Q: The target is a bacterial 8-oxo-dGTP diphosphatase, with this sequence: MIRVSVGIITQGTHVLICQRRGQDLHALKWEFPGGKAQDTEDDATCLQRELQEELQITAMIGEQLHETVHHYPNGRSVALTFLHVPSYTGEVVNTQFHALLWAKPTRLPEYDFLEGDLDFVARLARGDWPQLFRTLNPEPRTPNFP

The starting minibinder is: RRSRLESVRVAESQQVGPNERQYRLDLRWRDASGRVTTVTAEFSQNRRSRHVFAADEIEAAAPR

Computed backbone of the complex, before any changes:
């Protein structure tokens, strides 16, 4: 079974979402940044390494929010672990995605996410983790990045 | 409201101030019938991060 860690990177009332490239498997689907764990990595180490590679940030890995197993038609199964990323150093740079957006969680169901992410997306959008979006409470500076 | 954002493409960008860059984006939207419409949106961002956009502004450009 393949182990994948994905980062729920929050800033104010927004979460970072990524669109896969047109040449990639599952072309143009939306996802959260992250990747496949190596055999000796724990989930947090995996995610920190992937976020450095994909987004050029050094992430603080927080609590596990959710875990699921997704079964693809080809017989492959993926164990997905969703980890909160409450903070990071550096500035997000889009190095590997077709698009990279700061979006409100309530709007995520409007995006064409990977099938394996749909249950988590629905839960996040309905407010199952309201504490993620109360960071230091209303940030005077908006996440209107850049 | 029915349309989903399919893709975001940076058509042009230009620095217009020390920390401000103007973007012109081609936004592809797909409606429930499968029809694709491309809408051009222009706005400026006051950050040095490149090709990371606020979804709120893109969503406001959705076709009617």
């Amino acid at each position: 079974m393949i182990r994948v860690s994905v980062g729920i990177i929050t800033q104010g009332t927004h979460v970072l979402i990524c669109q896969r490239r047109g040449q990639d498997l599952h072309a143009l689907k939306w996802e959260f940044p992250g990747g496949k764990a190596q055999d000796t990595e724990d989930d947090a180490t995996c995610l920190q390494r992937e976020l450095q590679e994909e987004l050029q940030i050094t992430a603080m890995i927080g609590e596990q929010l959710h875990e699921t197993v997704h079964h693809y038609p080809n017989g492959r199964s993926v164990a997905l672990t969703f980890l909160h990323v409450p903070s990071y150093t550096g500035e997000v740079v889009n190095t590997q995605f077709h698009a990279l957006l700061w979006a409100k969680p309530t709007r995520l169901p409007e995006y064409d996410f990977l099938e394996g992410d749909l249950d988590f997306v629905a839960r996040l959008a309905r407010g199952d983790w309201p504490q993620l979006f109360r960071t230091l409470n209303p940030e005077p500076r908006t996440p209107n990045f850049p | 409201r029915r349309s989903r954002l399919e893709s975001v493409r940076v058509a042009e960008s230009q620095q217009v101030g020390p920390n401000e860059r103007q973007y012109r984006l081609d936004l592809r939207w797909r409606d429930a019938s499968g029809r694709v419409t491309t809408v051009t949106a222009e706005f400026s961002q006051n950050r040095r991060s490149r090709h990371v956009f606020a979804a709120d502004e893109i969503e406001a450009a959705a076709p009617r």

A: All structures and binding effects discussed here are computed predictions, not measurements.

Q: What does p.Arg48Asp do? This loop arginine of the binder forms a salt bridge with target Glu91.

A: It is predicted to improve binding and becomes the incumbent. Asp48 only grazes Glu91, but binder His51 gains contacts with target Val93 and the Asn94 backbone, and binder Val52 reaches target Leu16. The benefit probably comes from the loop resettling, since aspartate is a poor partner for glutamate.

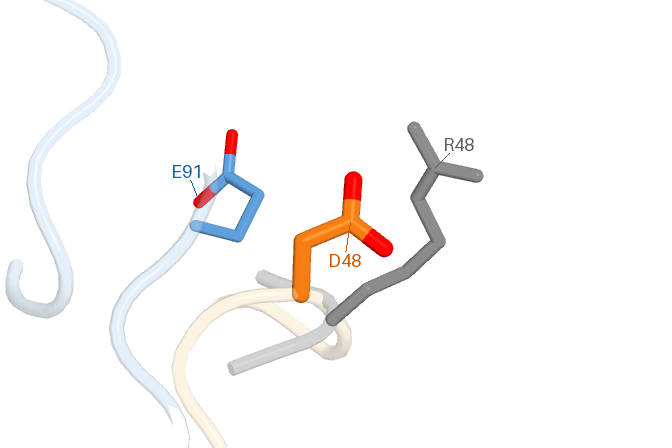
Binder p.Arg48Asp beside target Glu91, with the old side chain gray, the new one orange and target residues blue. Throughout, dashed lines are the polar contacts of just the one model drawn; the text goes by what most predictions agree on, which may be fewer bonds.

Q: And adding p.Ala54Asp, where the binder's loop rests against target Phe145?

A: The variant ranks higher, so Asp54 is carried forward. It makes only glancing contact with target His14 and Trp102, while binder Ser49 gains a hydrogen bond to the target's Val92 backbone. The effect may again be indirect.

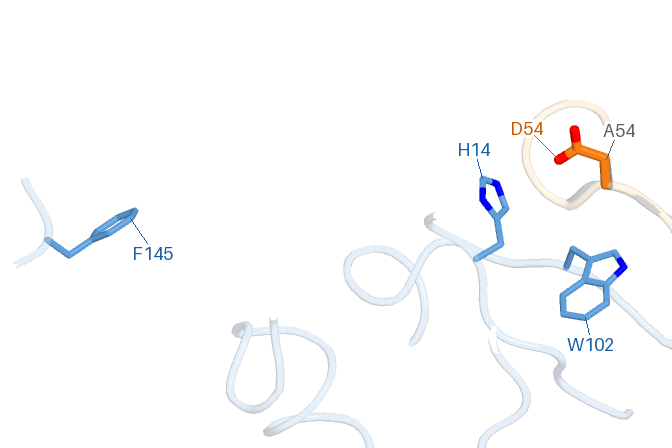
Binder p.Ala54Asp with target His14, Trp102 and Phe145.

Q: Ser49 both bonds to and leans against target Val92. How does p.Ser49Asp fare?

A: It comes out behind in the prediction. The hydrogen bond goes, as do binder His51's bond to target Asn94 and binder Val52's contact with target Leu16. Asp49 just brushes Val92 and Glu91, and probably suffers from replacing a hydroxyl with a negative charge near that glutamate.

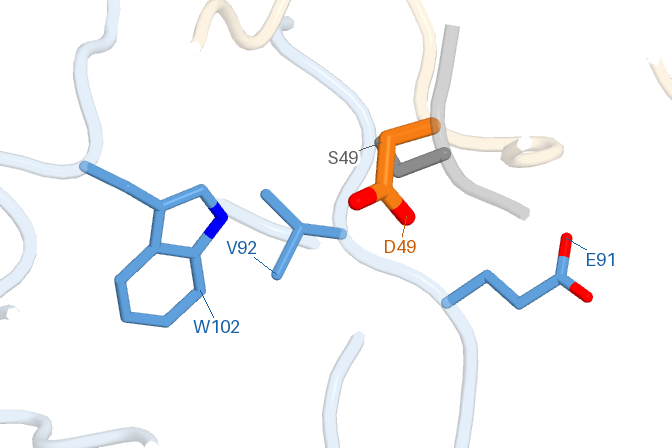
Binder p.Ser49Asp with target Glu91, Val92 and Trp102.

Q: Consider p.Arg4Val/p.Val8Phe/p.Ala55Ile. In the binder's first strand, Arg4 pairs with target Asp112 and Val8 touches target Ala99. Helical Ala55 sits against target Leu101 and Ala103, with a backbone bond to Trp102.

A: Together they are predicted to impair binding severely, and no reliable binding arrangement emerges. A lost salt bridge or crowding by either larger side chain could be responsible.

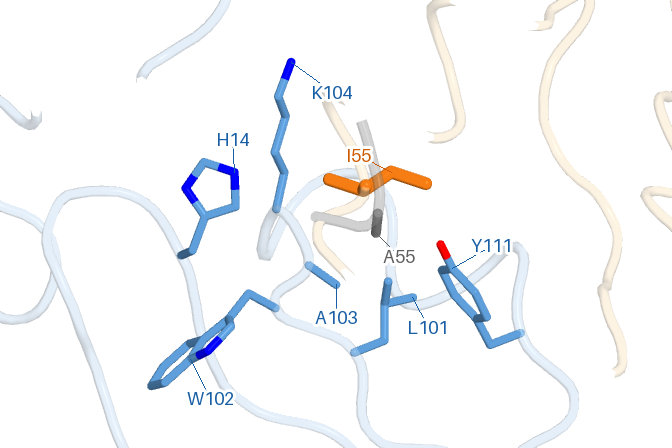
Binder p.Ala55Ile with target His14, Leu101, Trp102, Ala103, Lys104 and Tyr111.

Q: Glu59, in the binder's helix, lies against target Arg107 and Tyr111, forming a salt bridge and a hydrogen bond respectively. What about p.Glu59Lys?

A: The predicted effect is strongly negative, leaving the binder's placement uncertain. Lysine probably repels Arg107, and it cannot accept a hydrogen bond from the tyrosine.

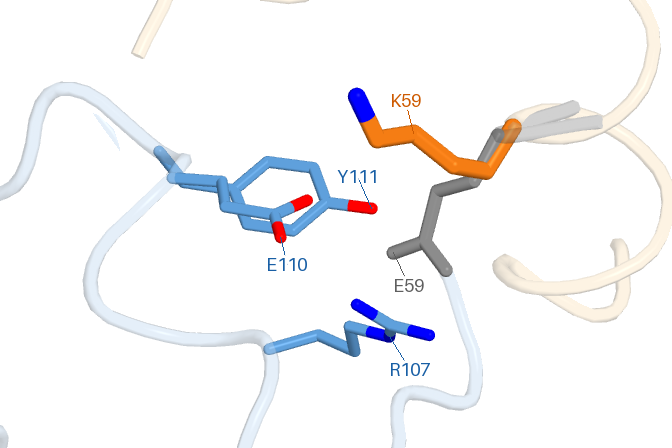
Binder p.Glu59Lys with target Arg107, Glu110 and Tyr111.

Q: Take p.Glu6Thr/p.Val52Tyr/p.Asp54Ile. Glu6 touches target Leu28 and makes a backbone bond to Gln19. Val52 nestles among target Leu16, Val92, Leu100, Leu101 and Trp102, and Asp54 skims target His14 and Trp102.

A: This variant ranks lower, and the binder shifts. Thr6 keeps only the backbone bond, Tyr52 loses Leu16 and Leu101, and Ile54 meets target Trp102 and Pro140. Tyrosine may be too bulky for valine's hydrophobic niche, though no mutation is isolated.

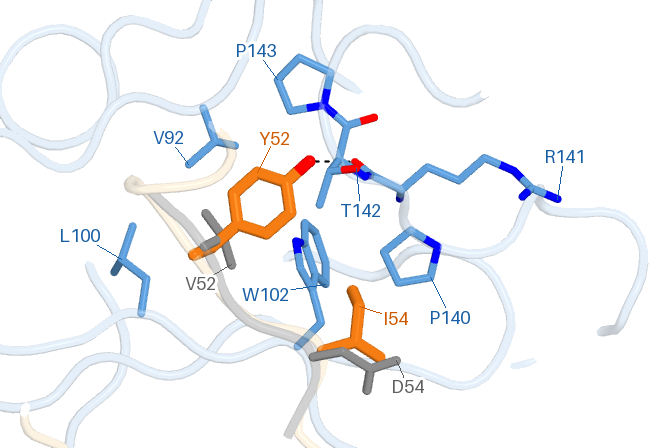
Binder p.Val52Tyr/p.Asp54Ile with nearby target residues, including Val92, Leu100, Trp102 and Pro140.

Q: What happens with p.Leu5Met, where the binder's first strand meets target Trp30?

A: It is predicted to destabilize the complex. Met5 keeps Trp30, reaches target Tyr111 and forms a backbone bond with target Glu110. These added contacts do not explain the decline.

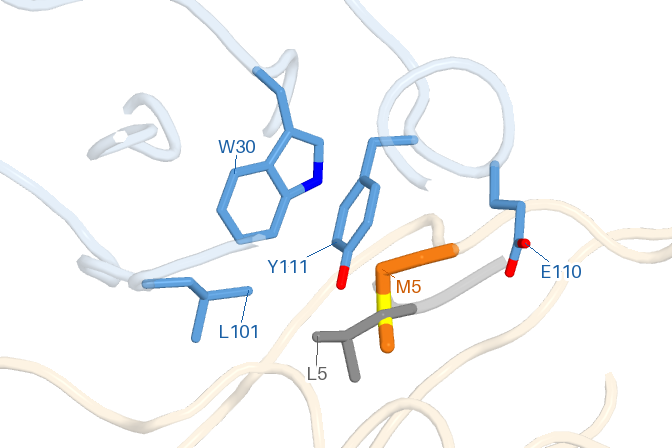
Binder p.Leu5Met with target Trp30, Leu101, Glu110 and Tyr111.

Q: How about p.Glu59Asp, shortening the side chain that engages target Arg107 and Tyr111?

A: It comes out far behind in the prediction. Asp59 keeps the salt bridge but loses Tyr111 and lies near the like charge of target Glu110. Charge alone seems insufficient: glutamate's extra carbon probably lets it reach both partners.

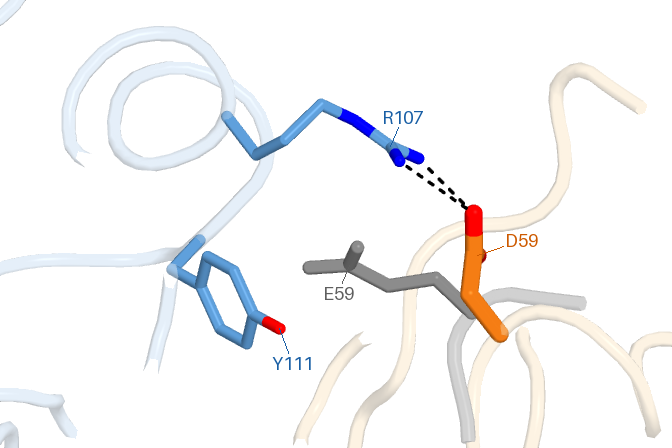
Binder p.Glu59Asp with target Arg107 and Tyr111.

Q: What of p.Arg9Thr/p.Arg47Gly/p.Asp48Arg? Arg9, in the first strand, has no lasting target contact, while loop residues Arg47 and Asp48 graze target Gln11 and Glu91 respectively.

A: The predicted effect is positive, and all three join the incumbent. Thr9 touches and hydrogen-bonds to target His98, Gly47 has no stable partner, and the restored Arg48 rests against Glu91. Binder Ser49 switches its bond to Glu91, binder Arg50 pairs backbones with target Val92, and binder Val8 gains target Leu101. Threonine's short polar side chain plausibly suits the histidine, but the credit cannot be divided.

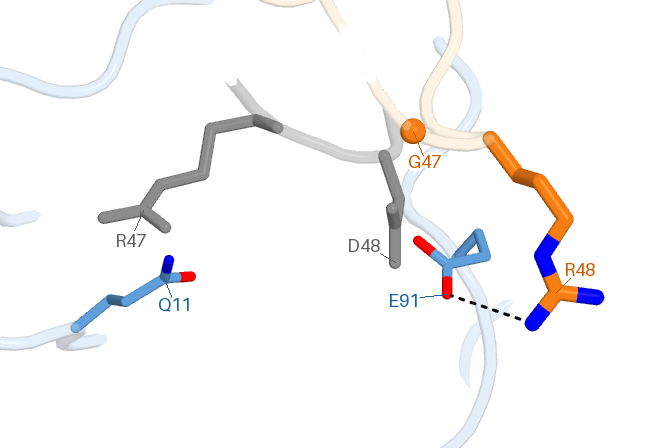
Binder p.Arg47Gly/p.Asp48Arg with target Gln11 and Glu91.

Q: And p.Ser3Pro/p.Ser49Gly/p.His51Gly, all in loops? Ser3 has no steady partner, Ser49 bonds to target Glu91, and His51 lightly touches target Asn94 and Leu100.

A: Predicted binding is about unchanged, so the incumbent stays. Pro3 remains free of the target, Gly49 loses the bond, and Gly51 keeps the faint contacts. Binder Val52 gains target Trp102, perhaps offsetting the loss.

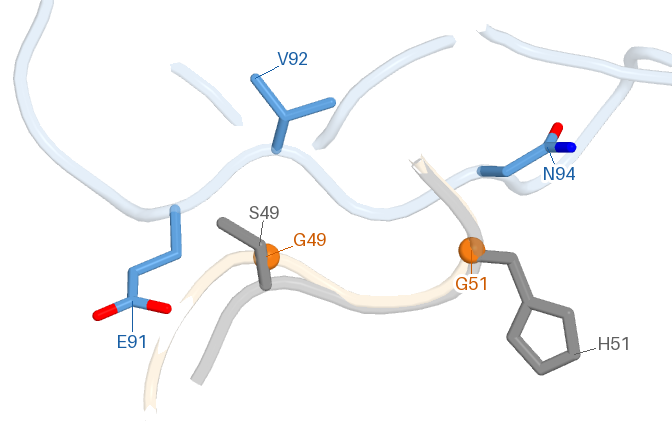
Binder p.Ser49Gly/p.His51Gly with target Glu91, Val92 and Asn94.

Q: What does p.Ser49Gly do alone, removing the hydroxyl that bonds to target Glu91?

A: It is predicted to impair binding. Gly49 merely skims target Glu91 and Val92, while binder Arg48 loses Glu91 and binder Arg50 loses target Val93. Serine probably steadies this loop, and the previous variant's other mutations may have masked its absence.

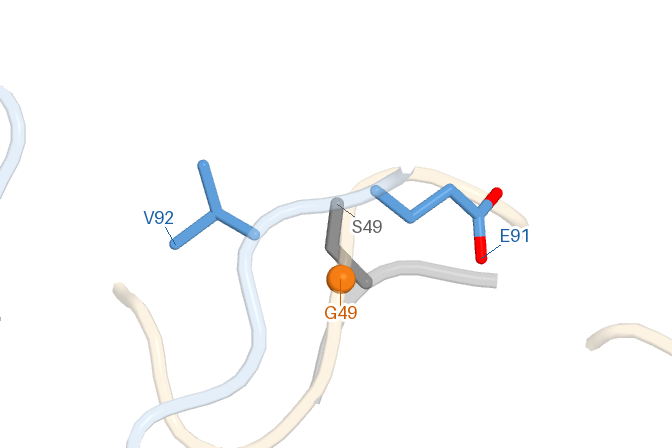
Binder p.Ser49Gly with target Glu91 and Val92.

Q: In p.Asn19Asp/p.Ala32Pro/p.Ser49Gly, that same serine changes along with two binder loop residues lacking steady target contacts. What results?

A: The variant ranks lower. Asp19 and Pro32 find no partners. Gly49 bonds to target Glu91 through its backbone, but binder Arg50 again loses target Val93, consistent with a looser loop.

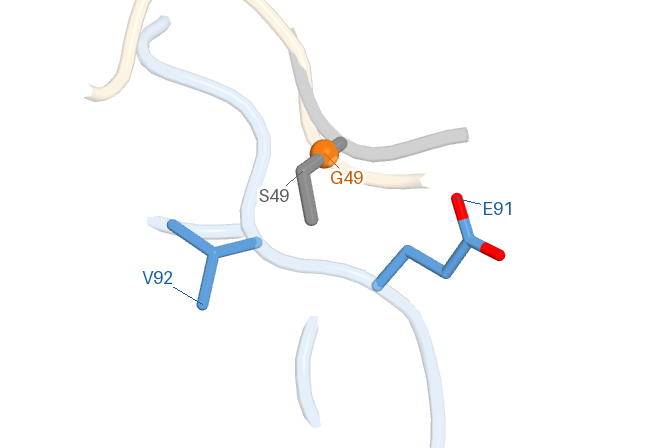
Binder p.Ser49Gly in the triple variant, with target Glu91 and Val92.

Q: And p.His51Gly alone, where the histidine brushes target Asn94 and Leu100?

A: It ranks level with the incumbent and is not kept. Gly51 retains those faint contacts, and binder Val52 gains target Trp102. The histidine ring apparently contributes little here.

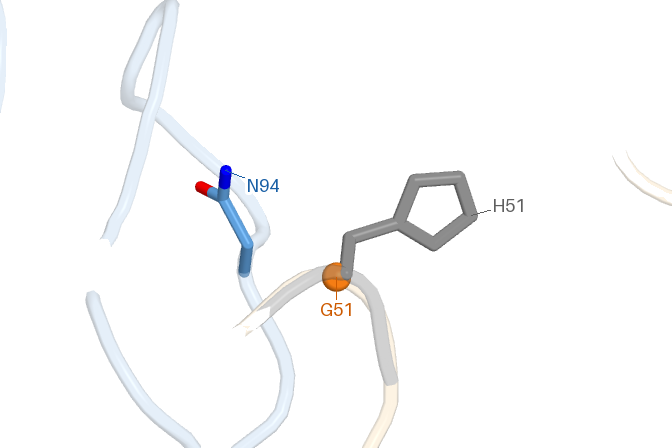
Binder p.His51Gly beside target Asn94.

Q: Binder Phe53, in the loop before the helix, pairs backbones with target Leu100 and Trp102 and touches Leu101. What does p.Phe53Ile do?

A: It is predicted to destabilize the complex greatly. Ile53 keeps all those contacts, so they do not explain the result. Elsewhere, binder Val8, Thr9 and Arg48 lose packing with target Leu101, His98 and Glu91 respectively. The aromatic ring may help hold the binder's contact regions in position.

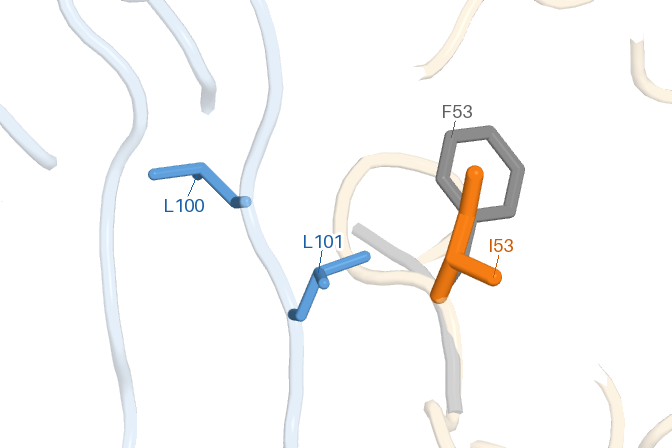
Binder p.Phe53Ile with target Leu100 and Leu101.

Q: Consider p.Arg4Tyr/p.Glu6Asn/p.Ala55Phe. Arg4 touches target Asp112 and bonds to the Glu110 backbone, Glu6's backbone bonds to target Gln19, and Ala55 sits against target Leu101 and Ala103.

A: The variant ranks far lower, with no trustworthy model of the complex. Phenylalanine may not fit where alanine approaches the target's Trp102 backbone, although the strand mutations could also contribute.

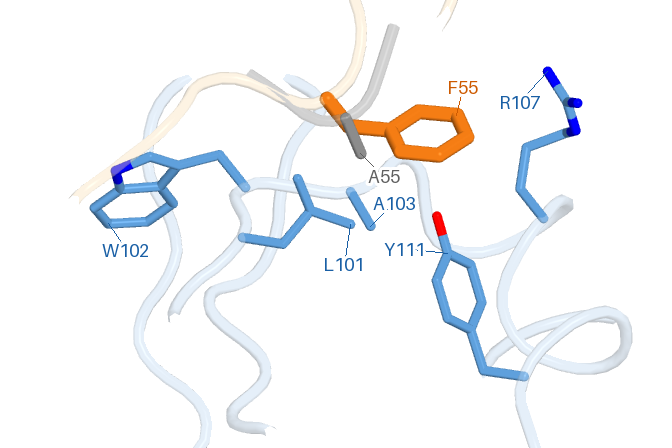
Binder p.Ala55Phe with target Leu101, Trp102, Ala103, Arg107 and Tyr111.

Q: What about p.Ala55Gly, removing the methyl group that meets target Leu101 and Ala103?

A: The predicted effect is severely negative, and the binder has no well-defined position. This single mutation shows that the prediction depends on residue 55. The methyl probably fills a small hydrophobic space, and glycine may also weaken the helix.

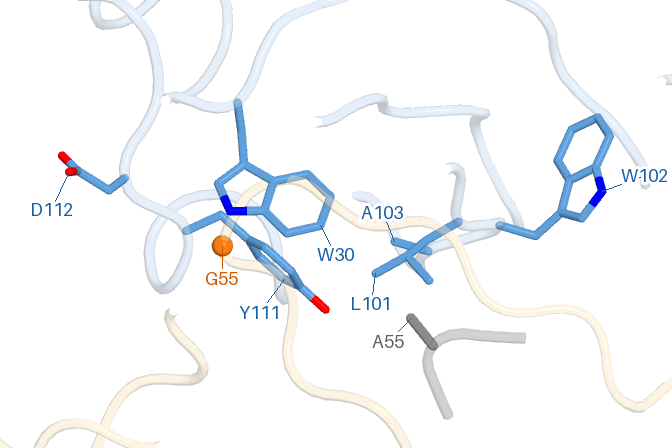
Binder p.Ala55Gly, laid onto the incumbent's pose, with target residues including Leu101, Trp102 and Ala103.

Q: How does p.Glu6Leu/p.Arg50Asn/p.Ala55Phe fare? Glu6 and Ala55 have the contacts already described, while loop residue Arg50 pairs backbones with target Val92 and Asn94 and touches Val93.

A: It falls far behind in the prediction, without a dependable binding geometry. Every variant enlarging Ala55 has behaved this way, which suggests crowding, though each also carries other mutations.

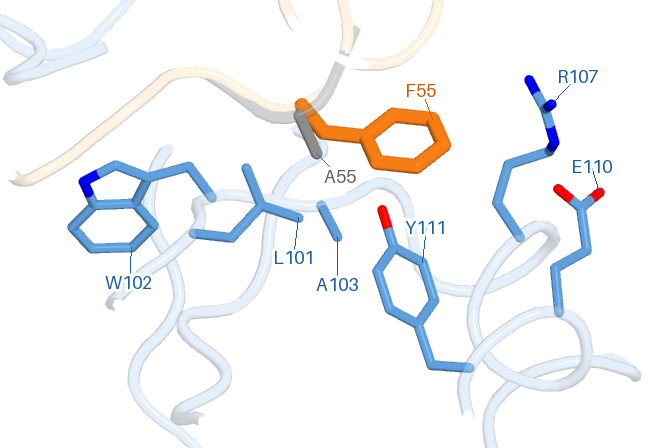
Binder p.Ala55Phe with target Leu101, Trp102, Ala103, Arg107, Glu110 and Tyr111.

Q: Binder Val8 touches target Ala99 and Leu101, and its backbone bonds to His98. What does p.Val8Leu do?

A: It is predicted to impair binding. Leu8 keeps His98 and Ala99 but loses Leu101, as does binder Phe53, and binder Asp56 no longer rests against target His14. Compact, strand-favoring valine probably fits this surface better.

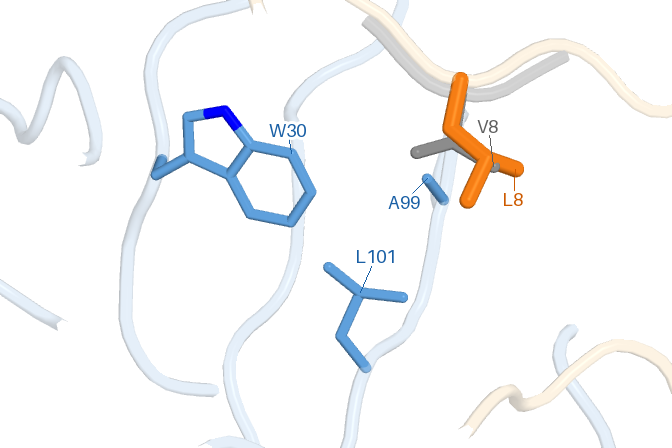
Binder p.Val8Leu with target Trp30, Ala99 and Leu101.

Q: And p.Ser7Tyr, at a strand position just within reach of target Gln19 and His98?

A: It ranks far lower. Tyr7 lies against target Leu28 and His98, but binder Thr9 loses His98 and binder Val8 loses target Leu101. The large ring seems to displace its neighbors.

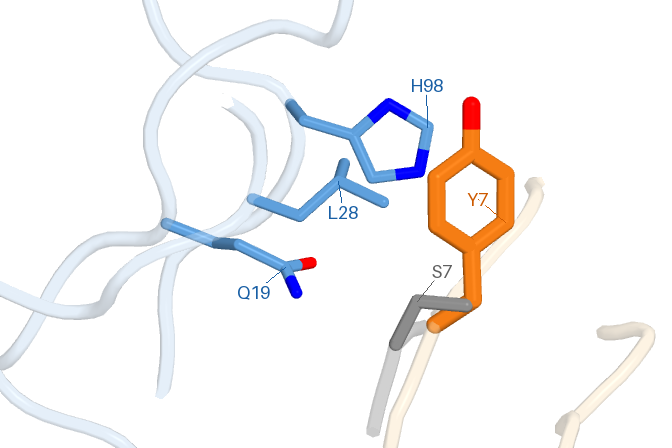
Binder p.Ser7Tyr with target Gln19, Leu28 and His98.

Q: Which design is best overall?

A: The one carrying p.Arg9Thr/p.Arg47Gly/p.Ala54Asp, with Arg48 back as it began. It ranks far above the start, with a confidently predicted interface. Its sequence is: RRSRLESVTVAESQQVGPNERQYRLDLRWRDASGRVTTVTAEFSQNGRSRHVFDADEIEAAAPR

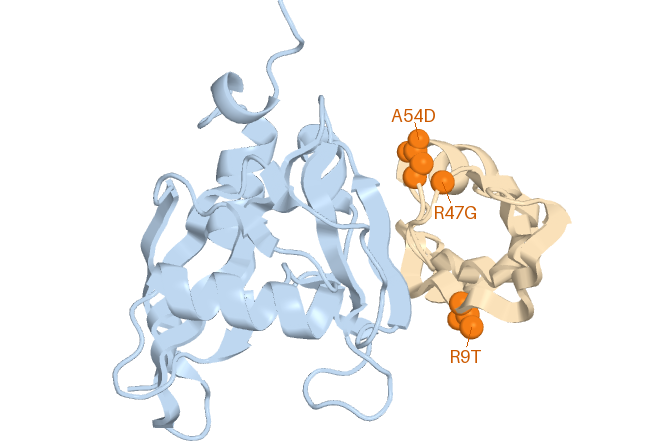
The final complex, with the target pale blue, the binder pale orange and side chains differing from the start as orange spheres.

Q: What does this target want from a binder?

A: The predictions favor backbone pairing, from binder Arg50 to target Val92 and Asn94, and from binder Phe53 and Ala55 to target Leu100 and Trp102. Around target Leu101 they favor closely fitted hydrophobic side chains on the binder: valine at 8, an aromatic ring at 53 and alanine's methyl at 55. Binder position 59 needs glutamate's charge and reach to engage both target Arg107 and Tyr111.

At the edges, the favored binder has Ser49 bonding to target Glu91, Thr9 to target His98 and Asp56 to target His14. It also keeps Leu5, Val52 and Asp54, whereas its His51 side chain seems dispensable.

The predictions argue against bulk at binder positions 7 and 8, glycine and probably large residues at 55, a shorter or positive residue at 59, and aspartate or an uncompensated glycine at 49. A new contact is no guarantee of better predicted binding, especially when it displaces existing ones.